# Mutating a nanobody against a Massilia diguanylate cyclase

The target is a diguanylate cyclase from Massilia, possibly a single domain of it.

Target sequence: MYFDSLTGALNREGLRDGLLNKWRYRGPHSDLMAVVFIDLDHFKRVNDTHGHATGDEVLRAFAMSVQRAIRTTDKLVRWGGEEFLIVCLGTSGTEAHGLAEKLRAAMPNQIWPCGQQMTASFGVTALQPGEDIGEAIKRADSALYGAKANGRNCVLSA

Starting nanobody, numbered sequentially along the chain: QVQLQESGGGLVQAGGSLRLSCAGSGRAFSSLTVAWFRQAPGKEREFVSSIRGDGKYAVYRDSVKGRFTIARDNAANAVYLQMNSLKPEDTAVYYCAASRSRDYWDYWGQGTQVTVSS

Co-folded model of the target and the binder:
């Protein structure tokens, strides 16, 4: 089972399988990879105020918006309850930061199932050559930590 | 359980340097993410920099990247903020904070004043 049934995003097992067996990028900069770690701001409040059925609809809407915005070579992973990861193949850290900012900026203008504006916080990093993706994910998580501490609704790169 | 104490603040001319220290108490300190925040008069407290418990993955707000360096010494139960190329805009009370969670900061120091004169 490689996909999250609620959102259609990859789950963590699908990420691992893709990294080992399936994902190849053969265009320019094929050795580049970046990750974008995402956490929806104040998502607990949505569940507490509107119930979990509405929270699930918000997660589905967010995942759909991300899928429309990323390339087919980019992969969306549901990391946890309100946490998502984008794995960007053939992509520099600067390009991934731009993607994250595009996603961030679009969220306030979207109509959300909860009837309220939603935002997210983003942590971005580029993998170093030969680096284990787990280390890059930890670095992006730390950047996400900083983004939330910086007032949420922002993108930080590390 | 965890207590934090800042030191190293003071008055410095623009372009100068200061090194802030955050001394932590308790065994849990080395497992917590530590951040520096600052608050200028009349402004909201803002994030400056953070570092994970293992001493890796330093993060900085954009306005201080390249000028400030955060480092951690778990044997000394301390986190440091080296502040170079200081500007008057960096004048604030600097707070050390620690947490296990991205959502809130459990422990705060009392703050140390940094004043940068032109």
């Amino acid at each position: 089972m490689y996909f999250d049934s609620l959102t259609g995003a990859l789950n963590r097992e699908g990420l691992r399988d893709g990294l080992l067996n399936k994902w190849r990028y053969r265009g320019p900069h094929s050795d580049l990879m970046a990750v974008v770690f995402i956490d929806l701001d104040h998502f607990k409040r949505v569940n507490d105020t509107h119930g979990h059925a509405t929270g699930d609809e918000v997660l589905r809407a967010f995942a759909m918006s991300v899928q429309r915005a990323i390339r087919t070579t980019d992969k969306l992973v549901r990391w946890g309850g309100e946490e998502f990861l984008i794995v960007c193949l053939g992509t520099s850290g600067t390009e991934a930061h731009g993607l994250a900012e595009k996603l961030r900026a679009a969220m306030p203008n979207q109509i959300w199932p909860c009837g309220q504006q939603m935002t997210a916080s983003f942590g971005v990093t580029a993998l170093q050559p030969g680096e284990d993706i787990g280390e890059a994910i930890k670095r992006a998580d730390s950047a996400l930590y900083g983004a939330k501490a910086n007032g949420r609704n922002c993108v930080l790169s590390a | 359980q965890v207590q934090l104490q800042e030191s190293g603040g003071g008055l410095v001319q623009a372009g100068g340097s200061l090194r802030l220290s955050c001394a932590g108490s308790g065994r849990a300190f080395s497992s917590l993410t530590v951040a520096w925040f600052r608050q200028a008069p009349g402004k909201e407290r803002e994030f400056v920099s953070s570092i994970r418990g293992d001493g890796k993955y330093a993060v900085y707000r954009d306005s201080v990247k390249g000028r400030f360096t955060i480092a951690r010494d778990n044997a000394a139960n301390a986190v440091y903020l080296q502040m170079n190329s200081l500007k008057p805009e960096d004048t604030a009370v600097y707070y050390c904070a620690a947490s296990r969670s991205r959502d809130y900061w459990d422990y705060w120091g009392q703050g140390t004043q940094v004043t940068v004169s032109s």

Every structure and binding effect described here comes from computation, not measurement.

## 1. R52G + W105F

In the nanobody, R52 of CDR2 only grazes the target's K138 and S142, while W105 of CDR3 lies against Y145 and A149 on the same target helix.

Computed binding goes down sharply, and the model can no longer place the nanobody reliably. A smaller ring may cover the helix less well, but the loss cannot be divided between the two mutations. The starting design remains the parent sequence.

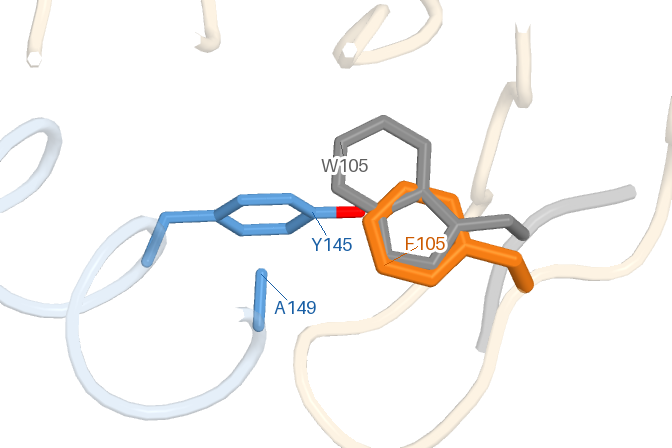
W105F beside target Y145 and A149, with the old side chain in gray, the new one in orange and target residues in blue. In every panel, a dashed line is a polar contact in that particular model; the text follows the consensus of the predictions, so the two can differ.

## 2. R52K + W105Y

This candidate keeps the positive charge at nanobody position 52, near target K138 and S142, and puts a phenol in place of the indole that covers Y145 and A149.

The pair is predicted to be very harmful, again leaving no dependable pose. Retaining charge and aromaticity is apparently not enough, and the parent sequence is unchanged.

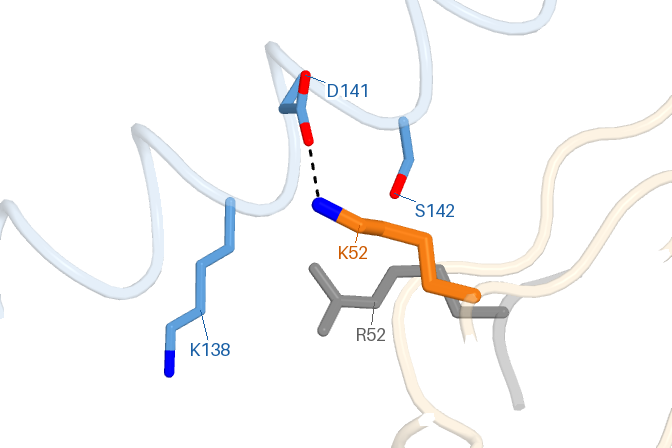
R52K near target K138, D141 and S142.

## 3. V59I + W105F

V59 in CDR2 rests on target S142 and A143. It gains a carbon here, while W105, over Y145 and A149, becomes phenylalanine.

The modelled interaction gets much weaker, with no trustworthy docking, so neither mutation is kept. Isoleucine might crowd the helix, but loss of the tryptophan is what all the candidates so far share.

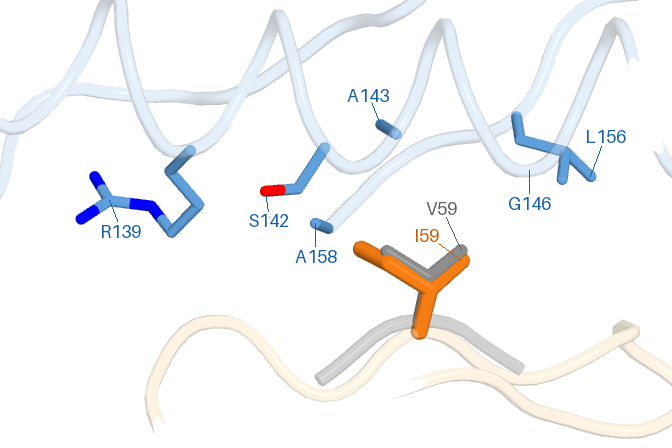
V59I among target residues including S142, A143 and L156.

## 4. S50N

S50, in the nanobody's CDR2, makes no consistent contact with the target.

With asparagine there, computed binding goes up greatly, and this becomes the parent sequence. N50 hydrogen-bonds to the backbone of target S142, probably because its amide reaches across a gap that serine cannot span. Its neighbours engage too: R52 forms a salt bridge with target D141, and Y57 gains a backbone hydrogen bond with S142. CDR3 gives up the S99 backbone bond to target Y145 and the D103 salt bridge to K148, evidently an affordable price.

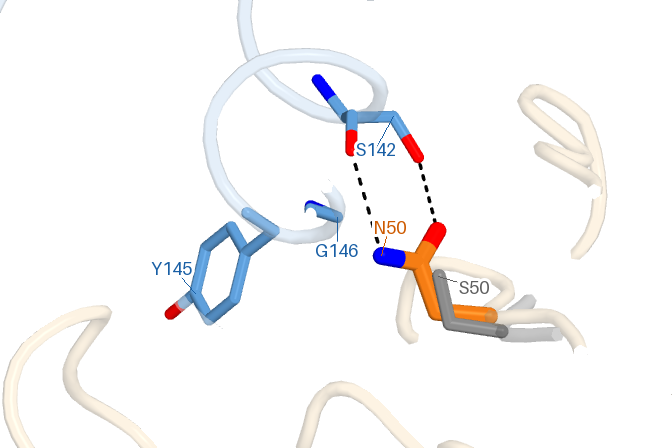
S50N beside target S142, Y145 and G146.

## 5. N50S + W105Y

The nanobody's N50, bonded to the backbone of target S142, returns to serine, and W105, against Y145 and A149, becomes tyrosine.

Computed binding falls steeply and the pose becomes uncertain, so the parent sequence stands. This candidate is simply the starting design with W105Y. Since the start docks in a defined way, that mutation alone is enough to unsettle it, which suggests that the broad indole matters.

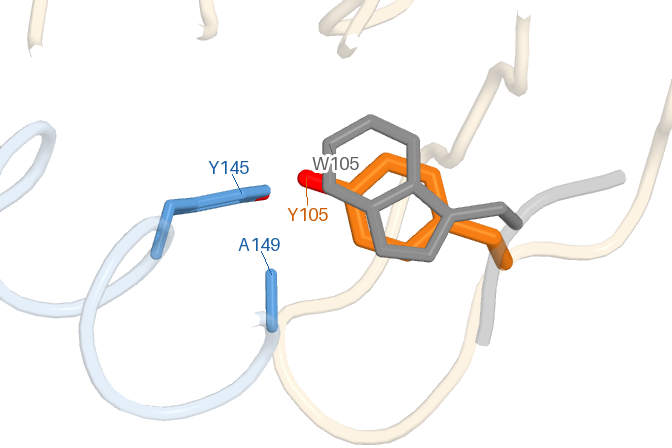
W105Y next to target Y145 and A149.

## 6. S30R

S30 sits in CDR1 and has no lasting contact with the target.

The mutation is predicted to be harmless, with no real gain, and is not carried forward. Arginine finds no steady partner either, presumably because the position lies too far from the target.

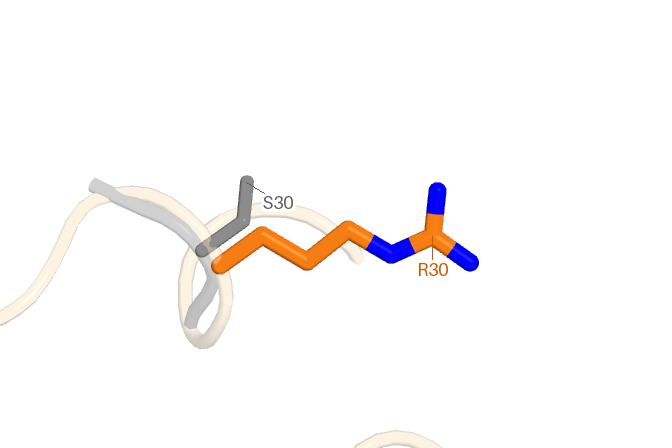
S30R, with no target residue close enough to be drawn.

## 7. N50S + G53S

N50 and its bond to the target's S142 backbone are again exchanged for serine, this time alongside a mutation at G53, a CDR2 residue with no stable target contact.

The modelled interaction weakens considerably, and the parent sequence is retained. S50 only brushes target S142, the nanobody's Y57 loses its backbone bond to that residue, and S53 picks up nothing. This looks like the gain from asparagine being undone, although replacing a glycine could also strain the loop.

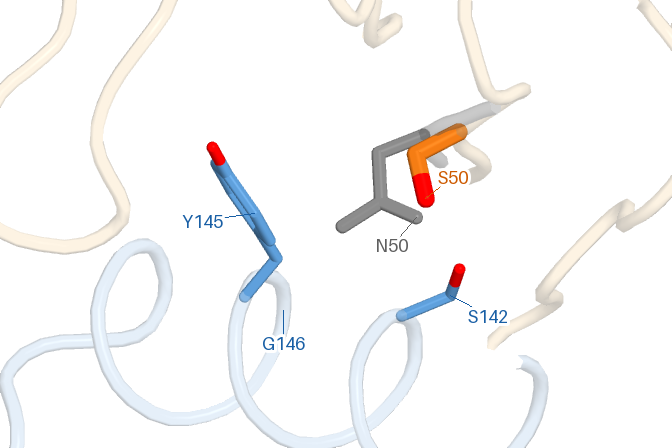
N50S beside target S142, Y145 and G146.

## 8. R52G + Y57F

In the parent sequence, R52 pairs with target D141 and leans on S142. Its CDR2 neighbour Y57 hydrogen-bonds to target E135, lies along E135, K138 and R139, and has a backbone bond with S142.

Computed binding hardly moves, and the mutations are not adopted. G52 loses the salt bridge and F57 the bond to E135, but the ring's packing and the backbone bond survive. The nanobody's K56 now forms a salt bridge with E135, which may compensate. Neither the arginine nor the tyrosine hydroxyl seems indispensable here.

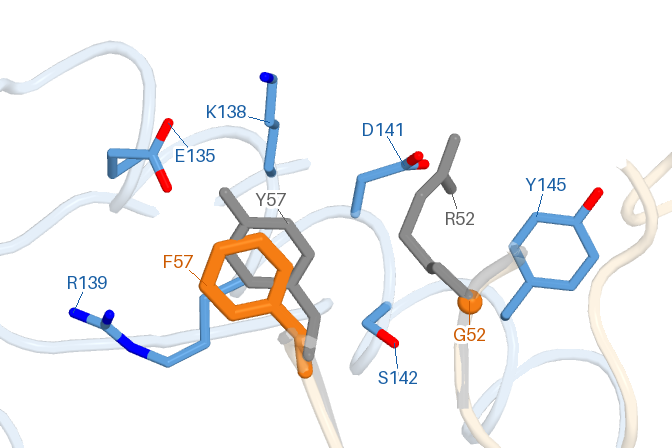
Y57F + R52G along the target helix, with E135, K138, R139, D141, S142 and Y145.

## 9. R52M + S99T

Methionine replaces R52, the partner of target D141 and S142. In CDR3, S99, which now only skims target Y145, gains a methyl group.

Together they are predicted to be helpful, giving a new parent sequence. M52 lies across target D141, S142 and Y145, while T99 remains in light contact with Y145 and the nanobody's W105 loses its packing on that ring. A flexible nonpolar chain may suit this spot better than an exposed salt bridge, though threonine could share the credit.

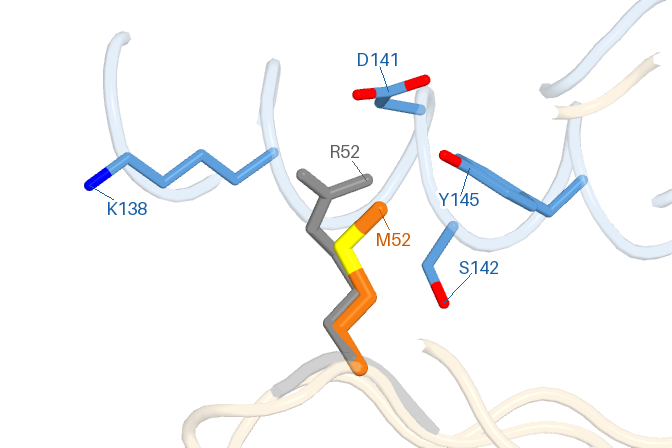
R52M near target K138, D141, S142 and Y145.

## 10. R100N + R102Y

Both arginines belong to CDR3. R100 makes a backbone hydrogen bond with target Y145. R102 forms salt bridges with the target's D39, E83 and D141, and runs past L144, Y145 and K148.

Computed binding goes down a long way, so both arginines stay. Y102 keeps the packing and hydrogen-bonds to D141, but the salt bridges are gone, and N100 makes only glancing contact with Y145. Leaving a cluster of carboxylates without a positive partner is the likeliest cost, although the mutations are not tested separately.

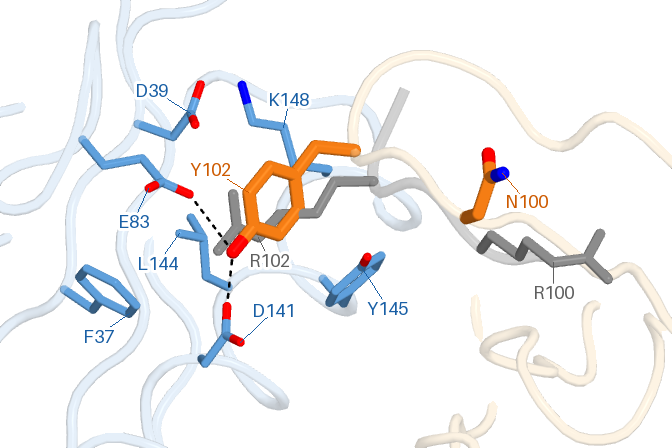
R102Y + R100N with target residues including D39, E83, D141 and Y145.

## 11. D54S + A58P

These CDR2 positions are peripheral: D54 has no regular target contact, and A58 just reaches the target's A158.

The modelled interaction gets stronger, and both mutations enter the parent sequence. S54 and P58 touch no more than their predecessors, so the contacts do not explain the gain. Proline may stiffen the backbone between Y57 and V59, or losing a negative charge may help.

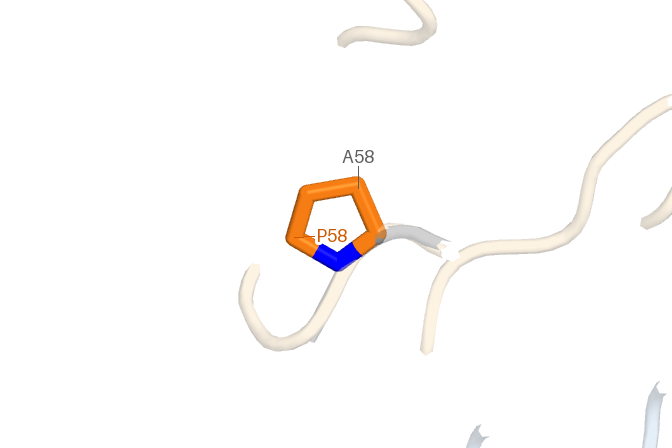
A58P, with no target residue near enough to be shown.

## 12. T99L

In the current parent sequence, T99 of CDR3 sits against the target's Y145.

Leucine is predicted to be strongly harmful and is dropped. It still contacts Y145, and the nanobody's Y57 adds packing on target S142, but the R100 backbone bond to Y145 disappears. The larger side chain probably shifts CDR3 at a place where the small, polar serine and threonine both fit.

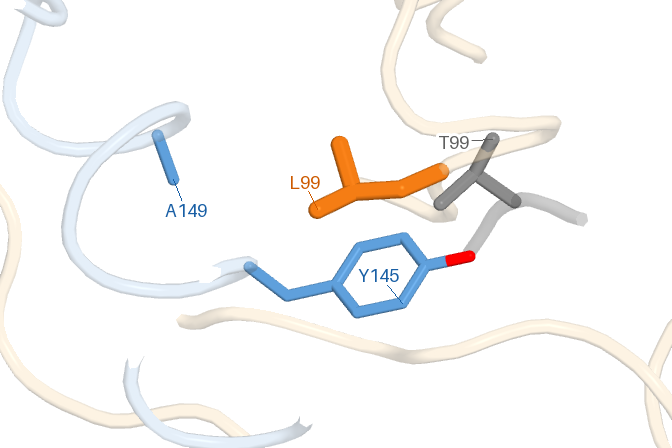
T99L beside target Y145 and A149.

## 13. A28I

A28, in CDR1, does not engage the target in any sustained way.

Computed binding stays about level, and the parent sequence keeps its alanine. Isoleucine also remains clear of the interface, so its extra nonpolar surface apparently has nothing to cover.

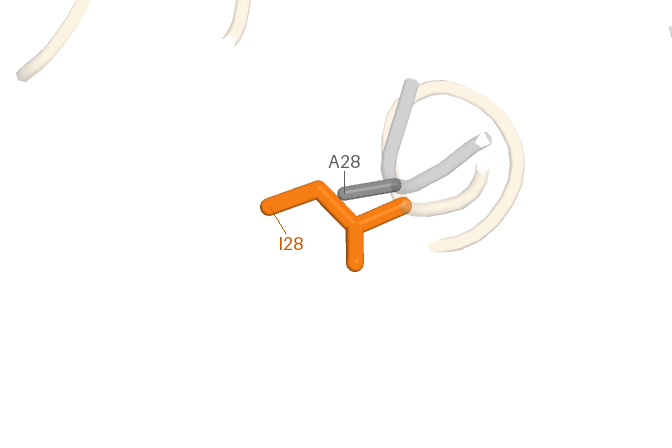
A28I, with no target residue within drawing distance.

## 14. N50D

The nanobody's N50 now hydrogen-bonds to both the backbone and the side chain of target S142. Aspartate has nearly the same shape but carries a negative charge.

The modelled interaction becomes far weaker and no convincing pose remains, so asparagine is kept. Aspartate lacks the amide's hydrogen-bond donor, and it would probably bury an unpaired charge against the helix. With the serine results, this suggests that the position needs both reach and a neutral donor.

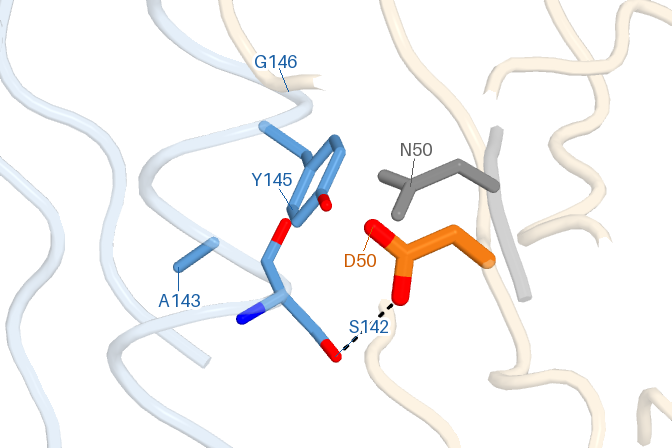
N50D facing target S142, A143, Y145 and G146.

## 15. Y57F + P58I

Y57 of CDR2 hydrogen-bonds to target E135, rests on K138 and R139, and has its backbone bond with S142. Next to it, P58 lightly touches target A158.

Computed binding drops markedly, and the parent sequence holds. F57 keeps the packing and backbone bond but not the bond to E135, while I58 grazes S142 and A158. The framework's K65 also loses its hydrogen bond to the backbone of target S157. Y57F was tolerated in candidate 8, so replacing the proline is the more likely cause, though the surrounding sequence has changed since then.

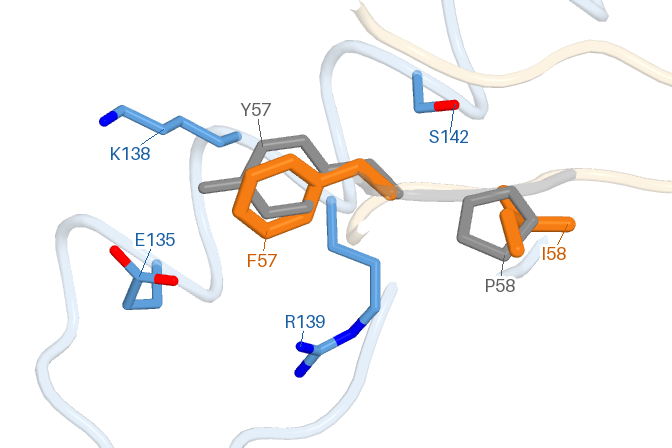
Y57F + P58I near target E135, K138, R139 and S142.

## The best design and what the target wants

The best design is candidate 11, carrying S50N + R52M + D54S + A58P + S99T. Its computed binding is far above that of the start, and its interface is predicted with confidence.

Final sequence: QVQLQESGGGLVQAGGSLRLSCAGSGRAFSSLTVAWFRQAPGKEREFVSNIMGSGKYPVYRDSVKGRFTIARDNAANAVYLQMNSLKPEDTAVYYCAATRSRDYWDYWGQGTQVTVSS

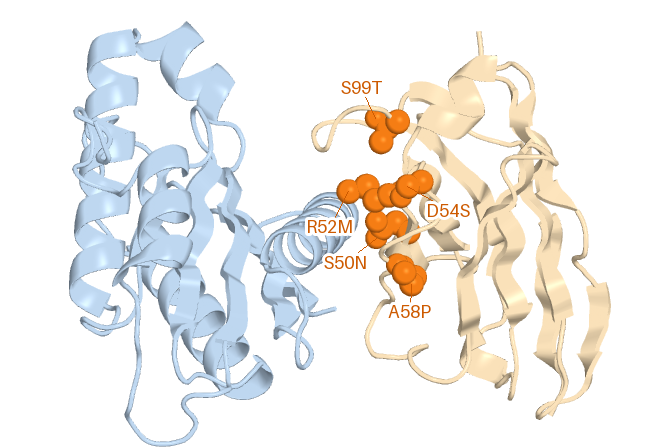
The final complex, with the target in pale blue, the nanobody in pale orange and the side chains that differ from the start as orange spheres.

The predictions favor a binder that grips the target helix from E135 to N150. In CDR2, they favor asparagine at 50 to bond with target S142, an aromatic ring at 57 over K138 and R139, and valine at 59 on S142 and A143, with K56 pairing with E135. Methionine at 52, serine at 54 and proline at 58 are also favored, though each arrived as part of a pair.

In CDR3, the preferred residues are a small polar one at 99, arginine at 102 for the target's acidic D39, E83 and D141, and tryptophan at 105 over A149. The backbones of R100 and D103 bond with target Y145 and R152. Elsewhere, the nanobody's T33 meets Y145, framework F37 and F47 cover the helix end around A149, and K65 reaches S157, though none of these is varied.

The models argue against serine or aspartate at 50, leucine at 99 and a smaller ring at 105. Less certainly, they disfavor losing the charge at 102 or the proline at 58. The mutations tried at CDR1 positions 28 and 30 offer no predicted benefit.